Student: The target is a DUF4258 domain-containing protein from a Micrarchaeota archaeon.

Target sequence: MRLSKGELELVFSLHAVFRAEERGIDGRTLKAVVATGSFEKFGKNGLKIVKQTRDGRIVLVCRFLKPGLVKILTVEKAD

Starting nanobody: QVQLQESGGGLVQAGGSLRLSCAASGNIFRIQAMGWYRQAPGKEREFVASINRYGDTDYADSVKGRFTISRDNAKNTVYLQMNSLKPEDTAVYYCAVLARLSPGGPFESLYWGQGTQVTVSS

Here is the predicted structure of the unmutated complex.
């Protein structure tokens, strides 16, 4: 899955989709998290996208591959 | 409908090599990523390696430097070259494909093969 937010392109890894399915997070929810979530940089290349939903707090753990391109490595949910 | 044909599993001595293949077929609009998971008896299925349509690869730490994932996009086929095999690599290896079946579909879905046994003897 490939999404855009402004100048950023975001690509889901296979494992990120696997983790989302394990947690009952569908693609519509993933799109919403990218569109409306809070972006939090960490480390040199790290990015977290965080959204509080009625079903829990969803965190996309990401890494910049290069300027303008982000890879989503995994999906976490905390209640 | 997606069909995954896995091959290349078997019995090998520790230190040996195997090459797994998985070919995807069916009504597929686009394959976003292909990869491998494995499951040993009594354990949860674990990620091994993946490659996406842009050529980006991911590996579990336990296989880095020993396993190499590659693809042939013309054949919708992913390969896993497994070198320096250890007894702890013994598992059923599952092909996983992230694909979109139509251009108007909502999202890619994850499809699984039936699995191929890899057994590494000491």
């Amino acid at each position: 899955m490939r999404l855009s937010k402004g100048e950023l392109e975001l690509v889901f890894s296979l494992h990120a989709v696997f983790r989302a399915e394990e947690r009952g997070i569908d693609g519509r929810t993933l799109k919403a998290v990218v569109a409306t979530g809070s972006f939090e940089k960490f480390g040199k290349n790290g990015l977290k996208i965080v959204k509080q939903t009625r079903d829990g707090r969803i965190v996309l753990v990401c890494r910049f591959l290069k300027p303008g391109l982000v890879k989503i490595l995994t999906v976490e949910k905390a209640d | 409908q997606v069909q995954l044909q896995e091959s290349g599993g078997g019995l090998v001595q520790a230190g040996g090599s195997l090459r797994l293949s998985c070919a995807a077929s069916g009504n597929i609009f686009r394959i976003q990523a292909m990869g491998w998971y494995r499951q040993a008896p009594g354990k949860e299925r674990e990620f091994v390696a993946s490659i996406n349509r842009y050529g980006d690869t991911d590996y579990a730490d336990s296989v880095k430097g020993r396993f190499t994932i590659s693809r042939d996009n013309a054949k919708n086929t992913v390969y896993l070259q497994m070198n320096s095999l250890k007894p702890e690599d013994t598992a059923v290896y599952y092909c996983a494909v992230l694909a979109r079946l139509s251009p108007g579909g909502p999202f890619e879905s994850l499809y699984w093969g039936q699995g191929t046994q890899v057994t590494v003897s000491s």

Tutor: All the structures and outcomes we discuss are computed predictions, not measurements.

Student: In the first round, would the binder mutation F107H outcompete the starting design for the target?

Tutor: No, it is predicted to lose heavily. F107, in CDR3, rests against the target's M1, G27, R28 and K31, while the histidine variant has no reliable modelled placement. A smaller, more polar ring probably suits this patch poorly.

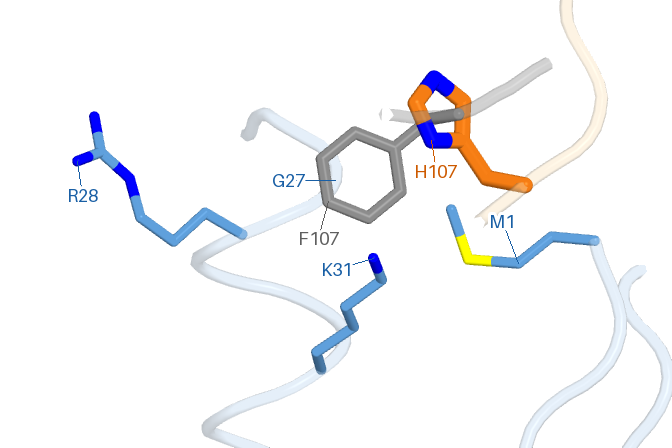
F107H beside target M1, G27, R28 and K31, with the old side chain gray, the new one orange and target residues blue. In every panel, a dashed line is a polar contact in that particular model; the description keeps to bonds found in a majority of the models.

Student: Is E108P deleterious to binding?

Tutor: No, it is predicted to be advantageous, and it becomes the current lead. This CDR3 position gives up a hydrogen bond to the backbone of target M1 but still packs against that residue. Proline may steady the loop in a useful shape.

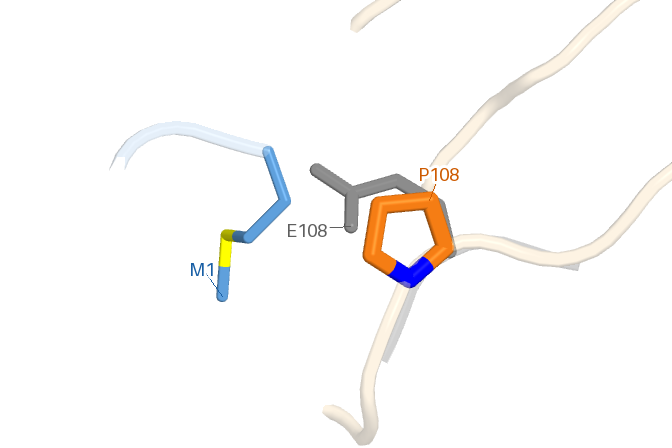
E108P beside target M1.

Student: Is the effect of D56I on affinity positive, negative or null?

Tutor: Negative in the predictions, so D56 stays. Both side chains at this CDR2 position only graze target L65 and K71. The contacts don't explain the loss, though removing a negative charge near a lysine may matter.

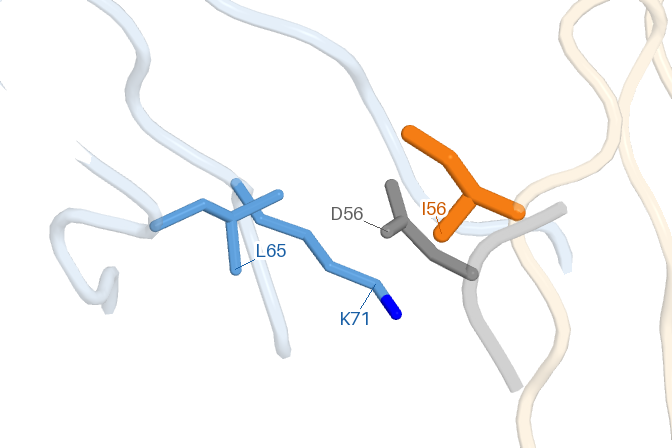
D56I beside target L65 and K71.

Student: Would L110G outcompete the current lead?

Tutor: No, it is expected to fall far behind. L110, in CDR3, lies against L14, V17, F18 and E21 on a target helix. Glycine offers only a backbone hydrogen bond to E21. Binder A96 gains contact with target F18 while binder Y37 loses it. The missing hydrophobic side chain is the likely cost.

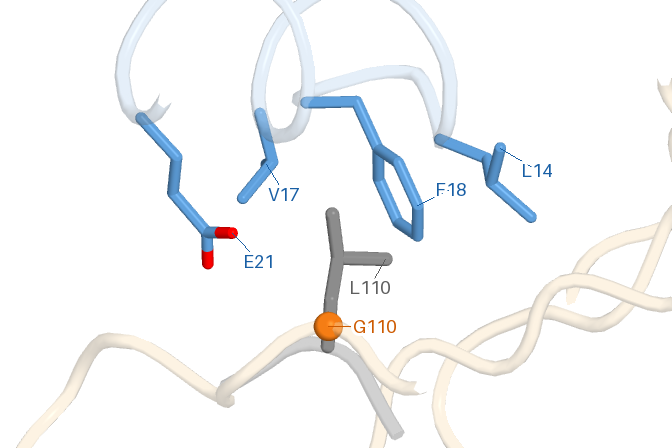
L110G beside target L14, V17, F18 and E21.

Student: Does G35L harm binding?

Tutor: Yes, the predicted harm is large. G35, in CDR1, just brushes target L14, and with leucine no convincing complex emerges. There may be no room for a bulky side chain.

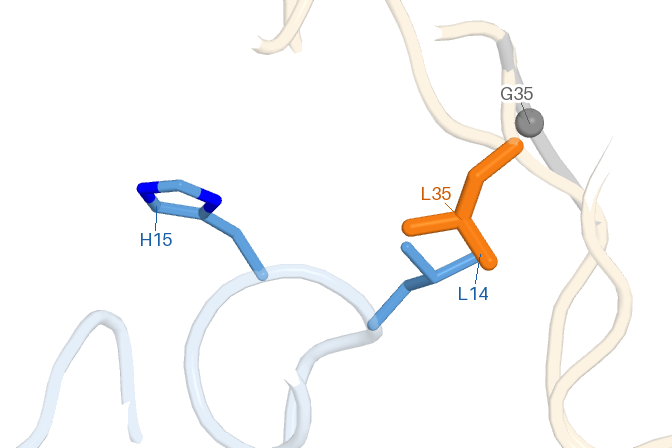
G35L laid onto the earlier design's pose, beside target L14 and H15.

Student: What effect does D56L/F107I have on affinity?

Tutor: A strongly negative one, as modelled, so neither is kept. Binder L56 now packs against target L65 and K71. In the current lead, F107 reaches target M1, F12, V17, G27 and L30, but isoleucine misses F12 and V17. Both the lost ring and the lost charge could contribute, and this round cannot separate them.

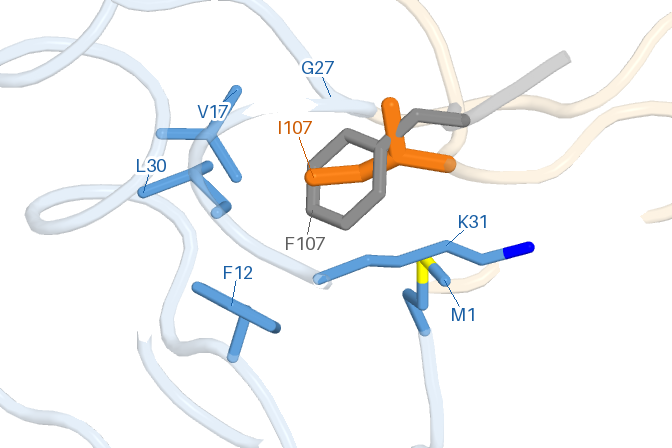
F107I beside target M1, F12, V17, G27, L30 and K31.

Student: Would L110F beat the current lead?

Tutor: No, it is predicted to lose. Phenylalanine meets the same target residues as leucine. Binder Y37 even gains packing with target H15, and binder Y54 gains a hydrogen bond to target E9 and contact with L69. The contacts leave the loss unexplained, though a broad ring may fit the helix less comfortably.

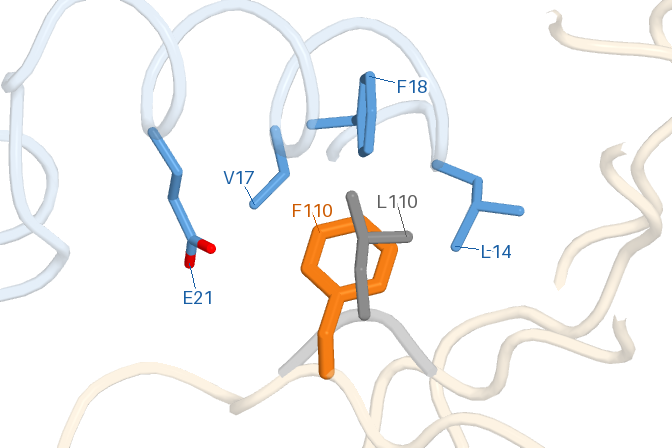
L110F beside target L14, V17, F18 and E21.

Student: Is D56K deleterious?

Tutor: Yes, severely so in the predictions. Aspartate skims target L65 and K71, whereas lysine finds no lasting partner. Binder Y54 loses its packing with target R2, and binder E44 comes close to the like-charged target E22. A positive charge near target K71 may unsettle the interface.

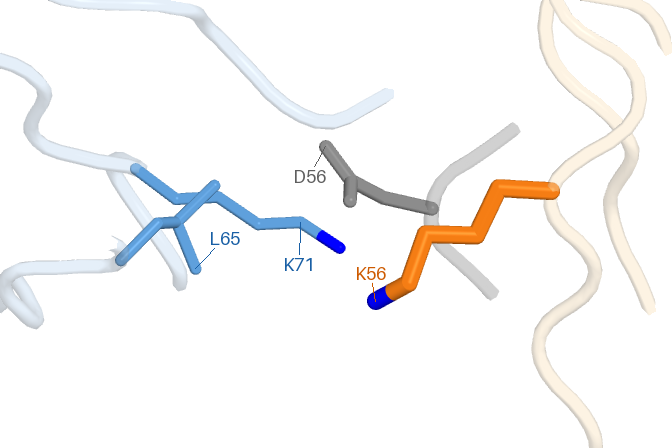
D56K beside target L65 and K71.

Student: Is the effect of S50K positive, negative or null?

Tutor: The computed effect is sharply negative. S50, in CDR2, sits against target L14, and the lysine variant cannot be placed with confidence. Its length, its positive charge or both may be unwelcome.

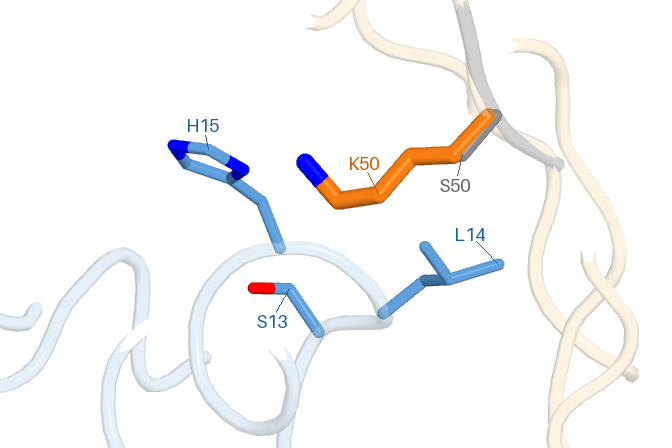
S50K laid onto the earlier design's pose, beside target S13, L14 and H15.

Student: Would L110R outcompete the current lead?

Tutor: No, it is expected to lose by a wide margin. Leucine covers target L14, V17, F18 and E21, while arginine yields no dependable binding arrangement. Even with E21 nearby, putting a charge on this largely hydrophobic surface is probably costly.

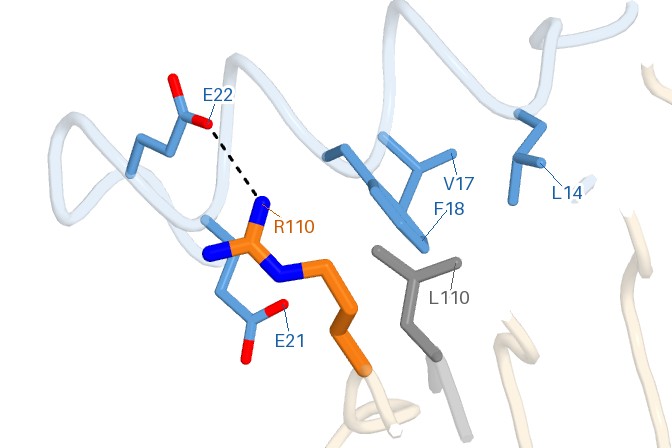
L110R beside target L14, V17, F18, E21 and E22.

Student: Is S50E deleterious to binding?

Tutor: No, it is predicted to help, and it joins E108P in the current lead. Glutamate keeps serine's contact with target L14, adds S13, and hydrogen-bonds to the backbone of L14 and H15. Exposed backbone NH groups at the start of a helix welcome a carboxylate, which could explain the contrast with lysine. Binder D56 also gains a salt bridge to target R63 and packing with L65, and binder Y54 reaches target L69.

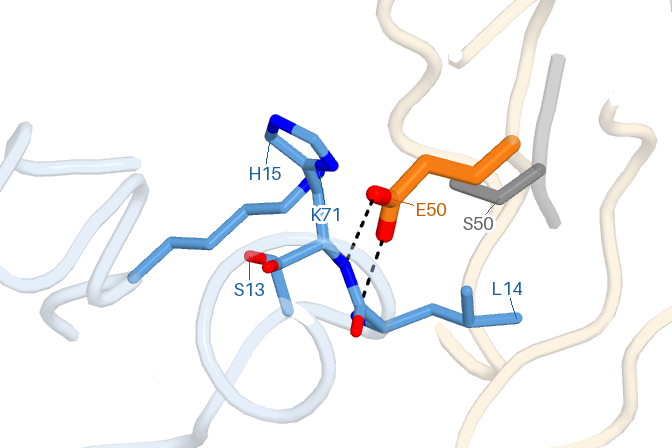
S50E beside target S13, L14, H15 and K71.

Student: How does N52T/R100G affect affinity?

Tutor: The predicted effect is about null, so neither is kept. In CDR2, threonine packs against target K71, where asparagine only grazes L65 and K71. In CDR3, glycine drops arginine's faint contact with target M1, and binder L98 loses target L14. These changes may cancel, or each may matter little.

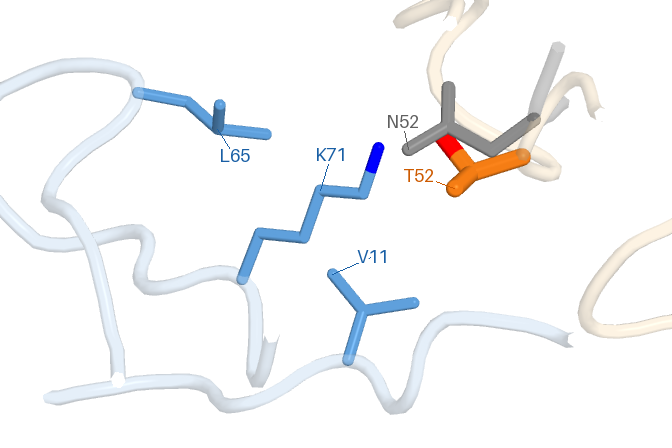
N52T beside target V11, L65 and K71.

Student: Would R100Y outcompete the current lead?

Tutor: Plausibly not; they are modelled as evenly matched, so R100 stays. Tyrosine turns a glancing contact with target M1 into packing and a hydrogen bond to its backbone, without evident benefit.

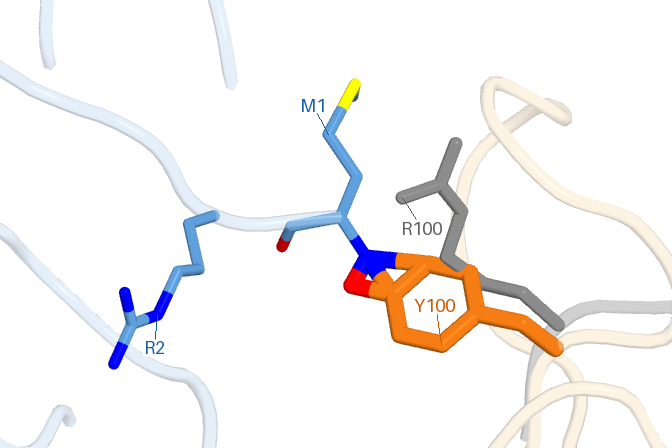
R100Y beside target M1 and R2.

Student: Does R100L harm binding?

Tutor: No, it is predicted to be neutral, and the current lead stands. Leucine makes no stable contact with the target, and binder Y54 loses target L69. Position 100 seems to contribute little whether or not it reaches target M1.

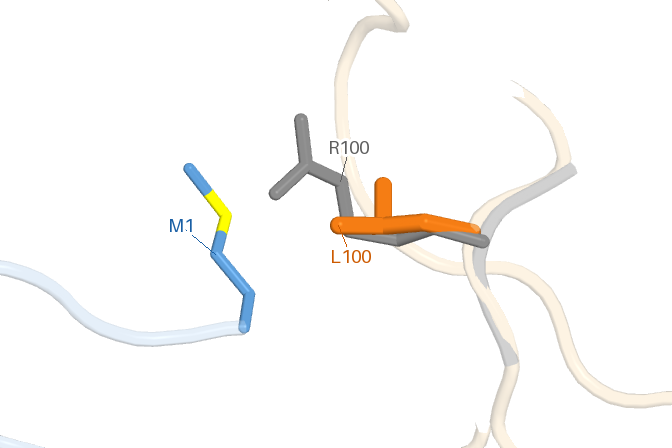
R100L beside target M1.

Student: Is the effect of G105Q/L110I positive, negative or null?

Tutor: Positive, by prediction, and both enter the current lead. Binder I110 keeps target L14, V17 and F18 and reaches E21, which leucine no longer packs against in the preceding lead. Position 105, also in CDR3, has no lasting target contact before or after, but the backbone of neighbouring P106 gains a hydrogen bond to target K31. Binder A33 and Y54 lose target L14 and L69, respectively. A closer fit or a reshaped loop could be responsible, so neither mutation gets sole credit.

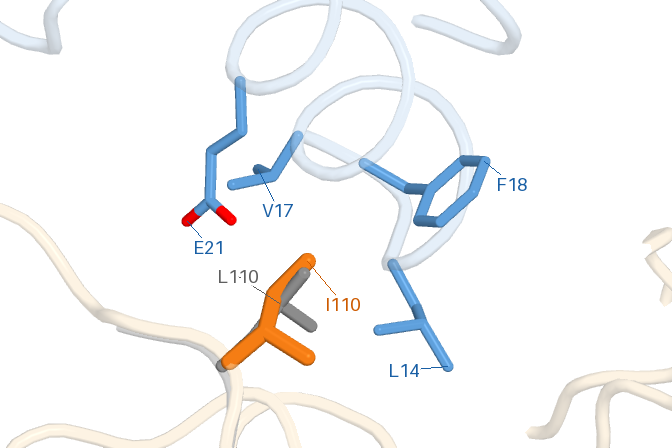
L110I beside target L14, V17, F18 and E21.

Student: Would D56R outcompete the current lead?

Tutor: No, it is predicted to fare far worse. Aspartate rests against target L65, whereas arginine brings its positive charge close to target R63. Binder D58 loses its salt bridges to target R63 and K71, and binder R100 loses target M1. Repulsion is a likely cause, consistent with D56K.

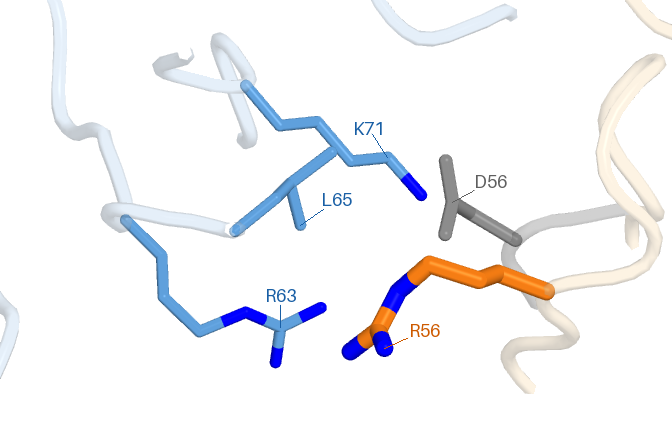
D56R beside target R63, L65 and K71.

Student: Which design comes out best overall?

Tutor: The one carrying S50E/G105Q/E108P/L110I. It is predicted to bind far better than the start, with a confidently modelled interface.

Its sequence: QVQLQESGGGLVQAGGSLRLSCAASGNIFRIQAMGWYRQAPGKEREFVAEINRYGDTDYADSVKGRFTISRDNAKNTVYLQMNSLKPEDTAVYYCAVLARLSPGQPFPSIYWGQGTQVTVSS

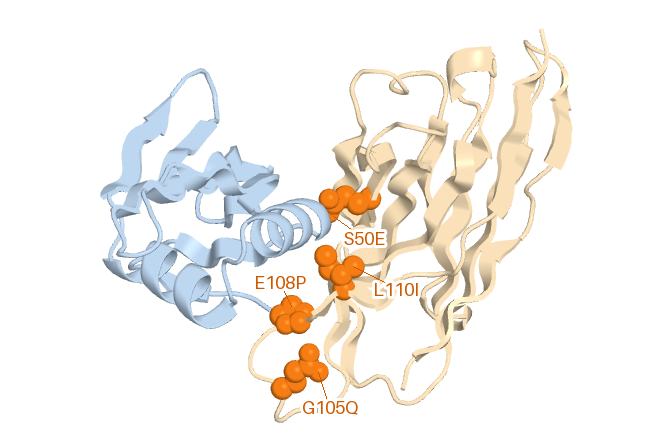
The whole final complex, with the target pale blue, the binder pale orange and side chains that differ from the start as orange spheres.

Student: What does this target want from a binder?

Tutor: The predictions favor hydrophobic cover over the target helix bearing L14, V17 and F18, supplied by binder Y37, A96, L98, I110 and W112. Position 110 does best with isoleucine or leucine. Alongside, they favor phenylalanine at 107, against target F12, V17, G27, L30 and K31, and proline at 108, against target M1.

They also favor an acidic CDR2, with E50 bonding to the backbone of target L14 and H15, and D56 retained near D58, which pairs with target R63 and K71. Binder position 100 appears tolerant. The predictions argue against positive charge at 50, 56 or 110, isoleucine at 56, bulk at 35, histidine at 107, and glycine or phenylalanine at 110.